The starting design is a 66-residue minibinder that lays two helices against the small metal-binding protein from Nitrosomonadaceae. All structures and binding outcomes here come from computation, and none is measured.

Target sequence: MKKPFSCSFIAFAFLAGCSTMDYATDEHEDKALQELGLAVRNAENEDAGGVIAHTEKAKKHLIEENHEHPYTQPFISIYGQFPKAEHDMETFEEMDKAIGEAKKGNFTRAAEAARRASVHLKQKAWSK

Starting design: NSTEDRLRRLRAEKQRYRALKREIRRVHDGDDDDDDDEERRRRLLALLQRRLHALLTEFDRIIEEN

Modelled complex:
């Protein structure tokens, strides 16, 4: 417990942490995209448990992203429309559809829903 | 079942969002008549924007339910 070397490294780590915070909105979204890709692969292998598990992990990441960086603030401009909110709603709907279709054994529809979720998530991430 | 119930509720909120977005766009774009009730239009847009915020807050509540 007698190792106070962290002062210098903590300062650099905090500055690197600030740079990481510049990309924090991408970390959860990137992981959610990875999980949706795995859900599609599991649907192609007709693995309902895999579709459900990976889609639920993607949902968790996106719920956490919305908690950390809310887009539902009152200052959203009417001139900007609200494409970020629309794509977010579509992403969650398609993820729930993928889970529901996988539970029914409809793996073609499950894969299609997971792919559409990925498209909407990218569009949400690129909306400014 | 709970998955189908959540999906039904998300779809309902999405339809309310789309209707509200259309109304906001109509009010914003409907100044062709050049009337001098711009203050009235501003108040209406502010009201619709508050409704939009409340709707999106409810959507967030639904997606966070287990």

The binder's first helix faces an acidic stretch of the target. Binder R11, K14, R18 and K21 form salt bridges along target E86, E90 and E93, while binder Y17 lies among target F82, A85, E86 and M89. The second helix makes mostly nonpolar contacts, spreading L52, L56, F59 and I63 across target F82, A85, M89, F92 and the target's own I63.

Round 1 tries E4R, L7Y and R25H, and the model finds the variant less likely to bind. Beforehand, binder L7 rests against target E93 and D96, binder E4 grazes target K104, and binder R25 has no steady partner. The variant cannot be placed reliably, so crowding by the tyrosine and repulsion between the new arginine and target K104 are only possibilities.

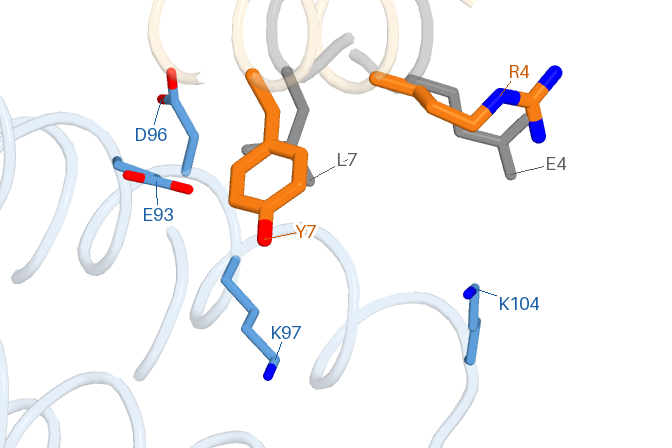
Binder L7Y and E4R near target E93, D96, K97 and K104, with old side chains gray, new ones orange and target residues blue. Throughout, dashed lines are the polar contacts of just the one model drawn; the description keeps to bonds found in a majority of the models.

Round 2 combines K14R, D60I and I63V, giving a design predicted to be far more likely to bind. Binder R14 keeps the lysine's salt bridges to target E90 and E93 and adds packing against M89 and E93, plausibly through its longer reach and flat guanidinium group. Binder I60 only brushes the target, V63 keeps the isoleucine's partners, and R11 loses its salt bridge. No single substitution can be credited, and all three pass into the best design so far.

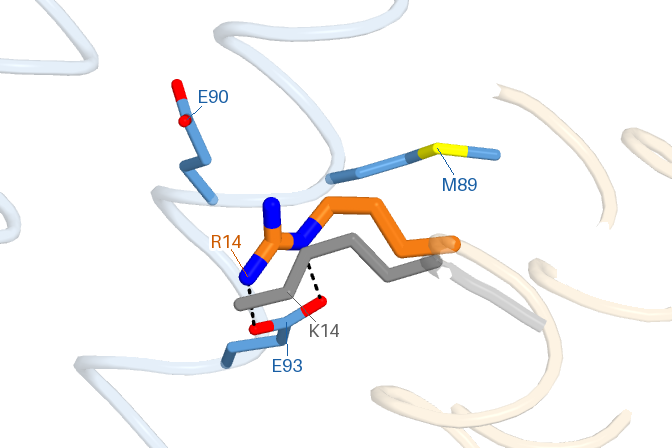
Binder K14R beside target M89, E90 and E93.

With I24L, L56R and E64I, round 3 makes binding far less likely by the model. Binder I24 ordinarily touches target I78 and F82, binder L56 covers target A85 and M89, and binder E64 hydrogen-bonds to target H67. No dependable pose emerges for the variant. Putting a charge on the nonpolar patch under L56 is a reasonable suspect.

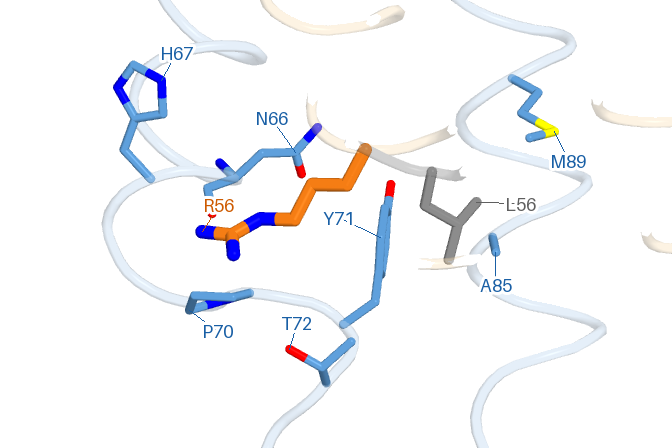
Binder L56R, laid onto the earlier design's pose, near target T72, A85 and M89.

Round 4 introduces T3F, L10H and H28Y, and the predicted chance of binding falls sharply. The binder sits differently. Its position 3 trades a hydrogen bond to target K103 for contact with target I63, its position 10 meets target F92, and its position 28 loses hold of target Y79. The lost hydrogen bonds, near opposite ends of the first helix, may help set its alignment.

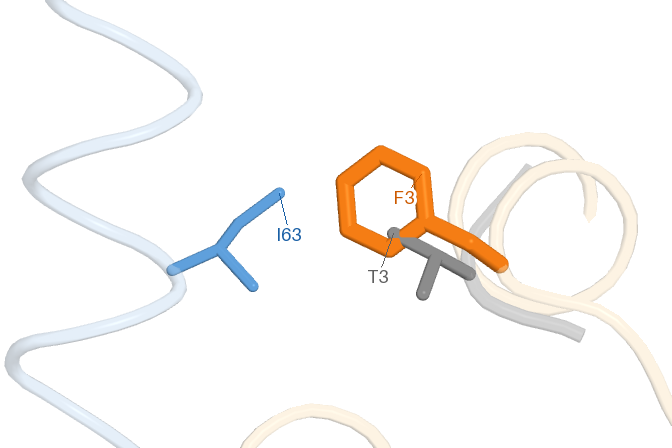
Binder T3F by target I63, with the old binder laid onto the new pose.

Round 5 tests R11M alone, which the model rates far less likely to bind. Binder R11 lies against target E93, close to the like charge of target K97. Methionine removes that repulsion and touches target M89, F92 and E93. The contacts do not explain the loss, a reminder that added packing need not improve a design.

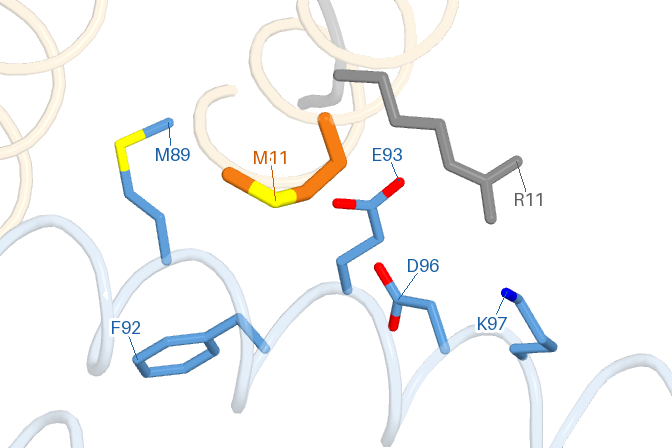
Binder R11M among target M89, F92, E93 and K97.

In round 6, Y17F makes the design more likely to bind by the model. Removing the hydroxyl costs a hydrogen bond to the backbone of target F82, but the ring now presses against that residue while keeping target A85, E86 and M89. This largely nonpolar site seems to value ring contact above the hydrogen bond. F17 joins the best design so far.

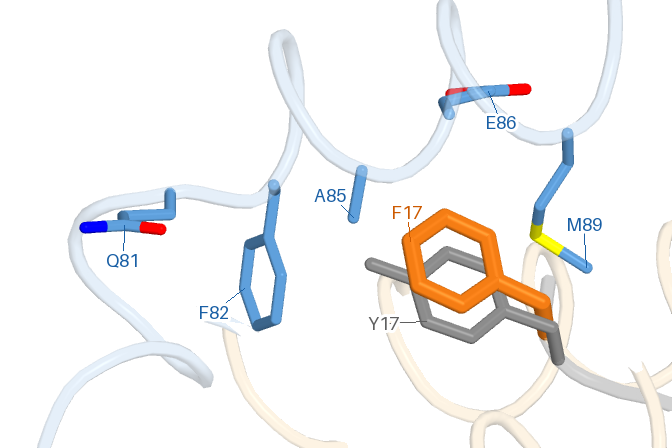
Binder Y17F among target F82, A85, E86 and M89.

Round 7 brings R14M, R25L and Q49F, and modelled binding becomes far less likely. The variant's placement is uncertain, so only the old contacts can guide us. Binder R25 skims target Y79, binder Q49 touches target I78, and binder R14 bridges target E90 and E93. Methionine cannot form those salt bridges, which may account for part of the loss.

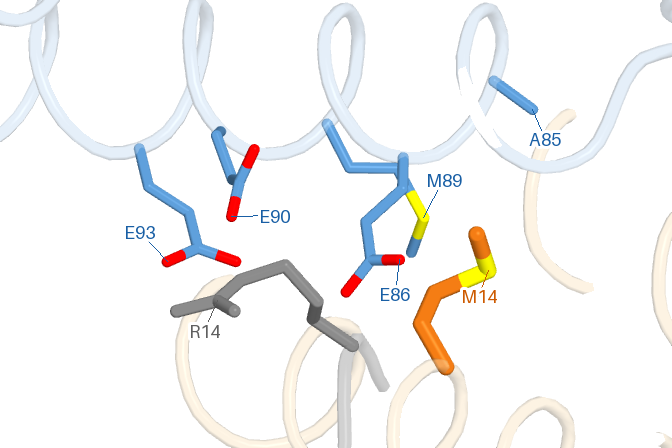
Binder R14M, laid onto the earlier design's pose, near target M89, E90 and E93.

L52I, in round 8, lowers the predicted likelihood of binding. The leucine reaches both target I78 and F82, whereas isoleucine keeps only F82. The two side chains are the same size, so shape probably matters: isoleucine branches nearer the backbone and appears to span this patch less well.

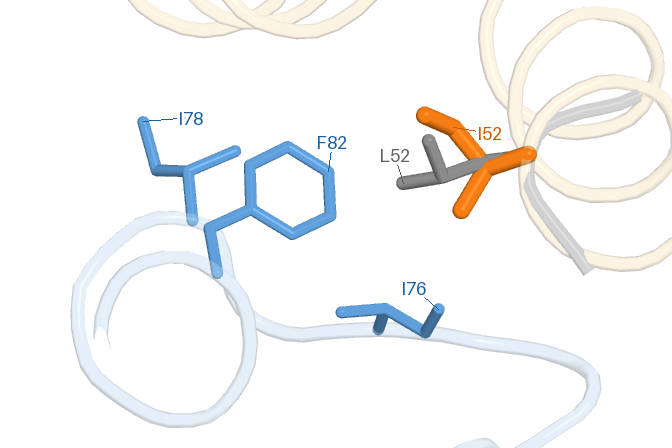
Binder L52I beside target I76, I78 and F82.

Round 9 tries R25I, and the model finds binding about as likely as before. A glancing contact with target Y79 gives way to packing against target F82, while binder H53 loses contact with target T72. The gain and loss may cancel, and the best design so far keeps R25.

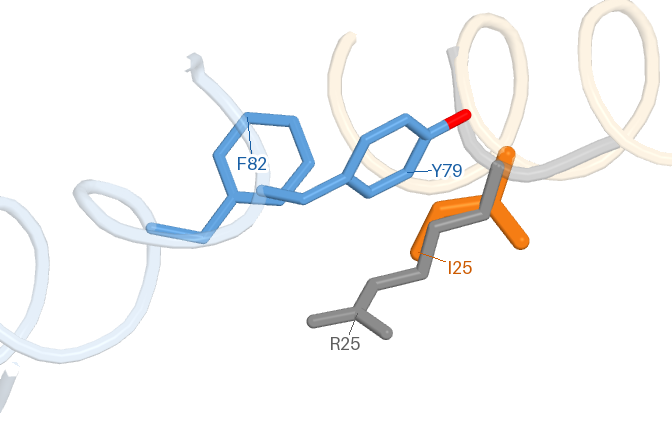
Binder R25I near target Y79 and F82.

Round 10 makes K21M, leaving the design less likely to bind in the model. Binder K21 does two jobs, lying against target F82 and forming a salt bridge with target E86. Methionine does only the first, which suggests that the charged tip contributes.

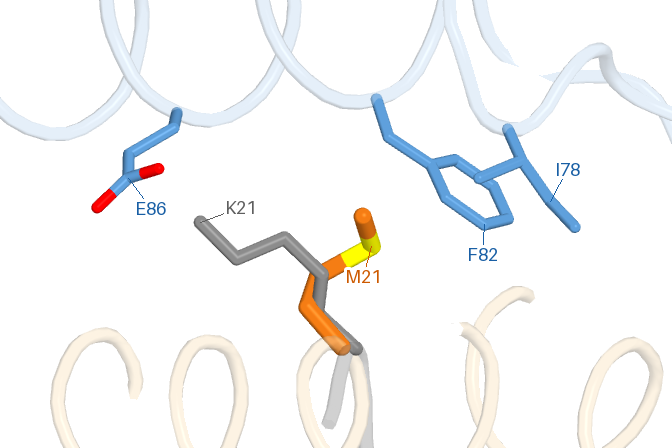
Binder K21M near target I78, F82 and E86.

For V63N in round 11, the prediction is that binding is less likely. Binder V63 touches target I63 and F92, but asparagine retains only F92. Elsewhere, binder R11 regains its salt bridge and contacts with target Y79 grow, while binder R14 and H53 lose some packing. A polar amide is probably a poor match for this hydrophobic spot.

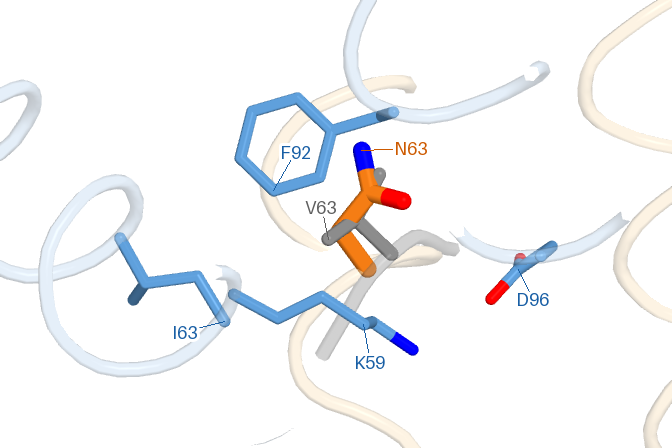
Binder V63N among target K59, I63, F92 and D96.

Round 12 combines D29E, Q49H and L52F, and the model judges binding far less likely. Before the change, binder D29 is just within reach of target Y79, and binder Q49 and L52 share target I78. The variant has no trustworthy pose. Given the L52I result, a poor fit at position 52 is plausible, though not isolated here.

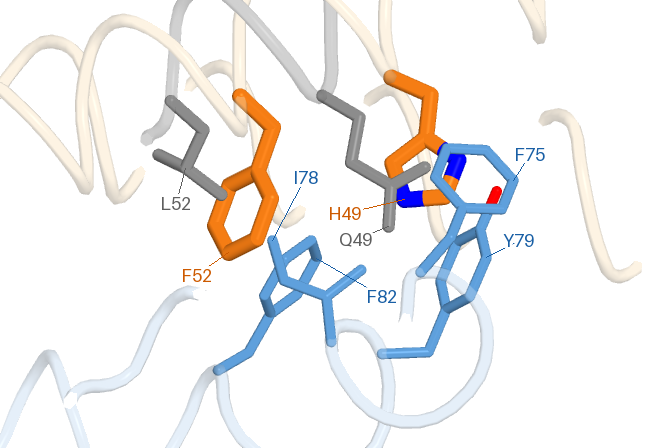
Binder Q49H and L52F near target F75, I78, Y79 and F82.

In round 13, K21Y alone makes predicted binding far less likely. The model cannot settle on a placement for this variant. Like methionine, tyrosine gives up the salt bridge to target E86, and the larger penalty suggests that its rigid ring also fits badly beside target F82.

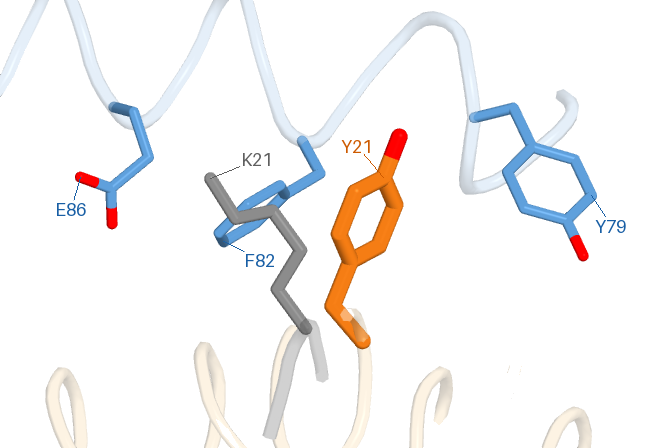
Binder K21Y near target Y79, F82 and E86.

Round 14 tests E4K, I24F and E64D, and the computed likelihood of binding drops steeply. Reversing the charge at binder position 4 removes a salt bridge to target K104. Binder position 24 leaves target I78 and F82 for Y79, which binder H28 no longer holds. The shorter binder D64 keeps the hydrogen bond to target H67 but misses target I63. Any of these losses could contribute.

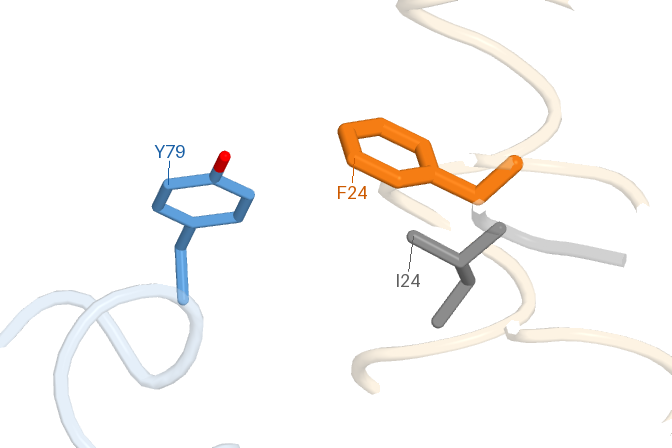
Binder I24F by target Y79, with the old binder laid onto the new pose.

F17M, K21G and D29E make up round 15, whose variant is far less likely to bind by the model. Binder positions 17 and 21 both lose target E86, binder I24 loses target F82, and binder E29 finds no steady partner. Glycine also tends to destabilize helices, so the cost may involve both lost contacts and a looser first helix.

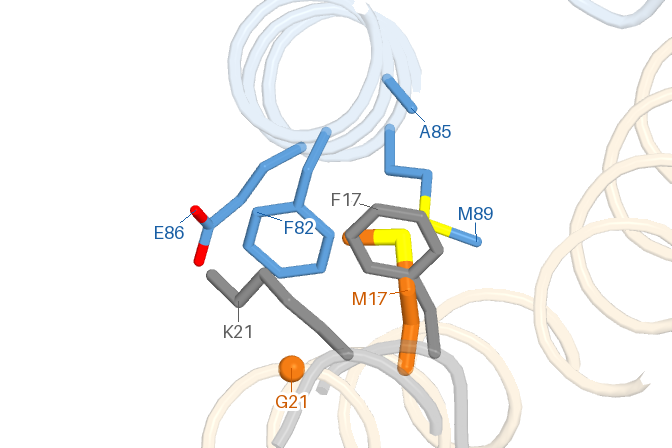
Binder F17M and K21G near target F82, A85, E86 and M89.

Round 16 applies F17I, H28Y and E64L, and the model considers binding much less likely. In a changed pose, binder I17 keeps only target F82, binder Y28 has no lasting contact, and binder L64 meets target N66 and Y71 instead of I63 and H67. Both variants carrying H28Y shift position, but each carries other substitutions too.

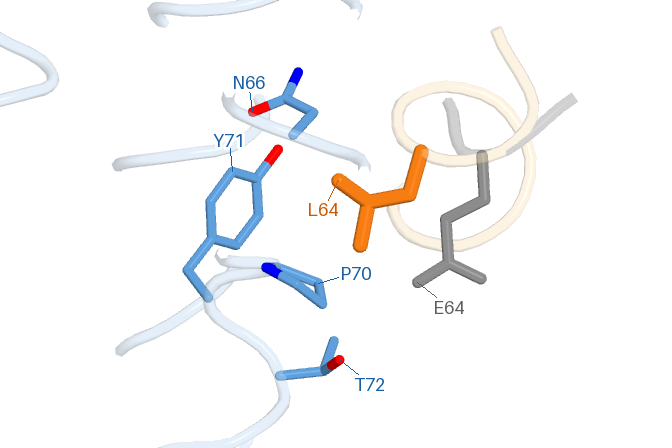
Binder E64L near target N66 and Y71, with the old binder laid onto the new pose.

Round 17 tries E13K, R25I and I60N, and the model considers binding more likely. Binder I25 now rests against target I78, while binder K13 and N60 make only faint contact with target M89 and D88, respectively. Since R25I alone is neutral, the gain may come from the other two or from the combination. Lysine could suit the acidic surroundings, and asparagine a position with little to bury. All three enter the best design so far.

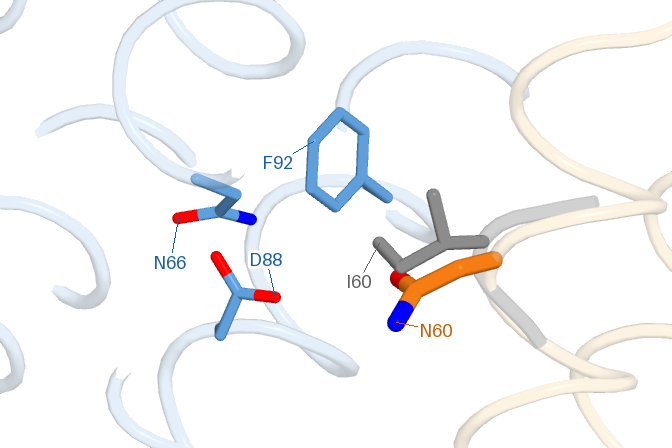
Binder I60N near target N66, D88 and F92.

Round 18 introduces N1D, E4D and Q15R, with essentially no change in the predicted likelihood of binding. Binder D1 gains a salt bridge to target K103, binder D4 preserves the one to target K104, and binder R15 has no steady partner. Binder R18 meanwhile loses its bridge to target E86, perhaps offsetting the gain. These substitutions are not kept.

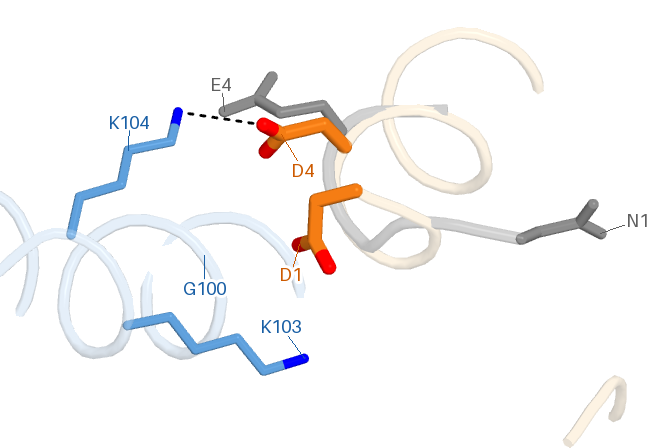
Binder E4D and N1D near target G100, K103 and K104.

The best design overall is that of round 17, which differs from the start by E13K, K14R, Y17F, R25I, D60N and I63V. The model is confident of its interface and rates it far more likely to bind than the starting design.

Final design: NSTEDRLRRLRAKRQRFRALKREIIRVHDGDDDDDDDEERRRRLLALLQRRLHALLTEFNRIVEEN

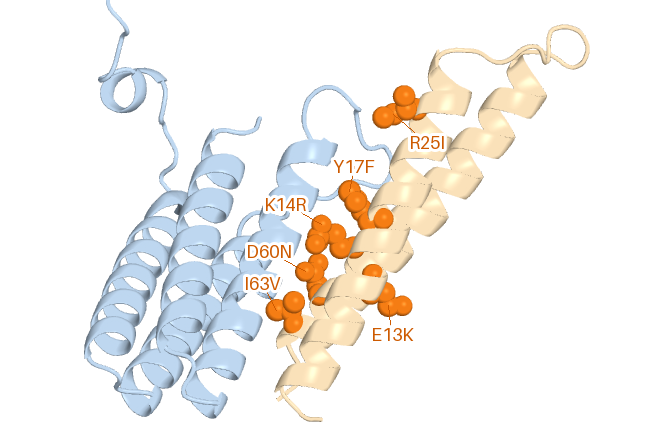
The whole final complex, with the target pale blue, the binder pale orange and side chains that differ from the start as orange spheres.

Against this target, the predictions favor a row of positive charges beside a closely fitted hydrophobic strip. Arginine at binder positions 11, 14 and 18 and lysine at 21 line target E86, E90 and E93, with single substitutions supporting R11 and K21 directly. Phenylalanine at binder position 17 suits the patch around target F82, A85 and M89, and leucine fares better than isoleucine at binder position 52. Binder I24, L56, F59 and V63 continue the strip from target F82 to F92 and I63. At the edges, binder T3, E4 and E64 make polar contacts with target K103, K104 and H67, though their separate worth is untested.

The predictions disfavor methionine at binder position 11, an uncharged residue at 21 and a polar amide at 63. They also caution, on evidence from combined substitutions only, against removing the charge at 14, adding one at 56, replacing the ring at 17, or bringing in new aromatic rings at 24, 49 or 52.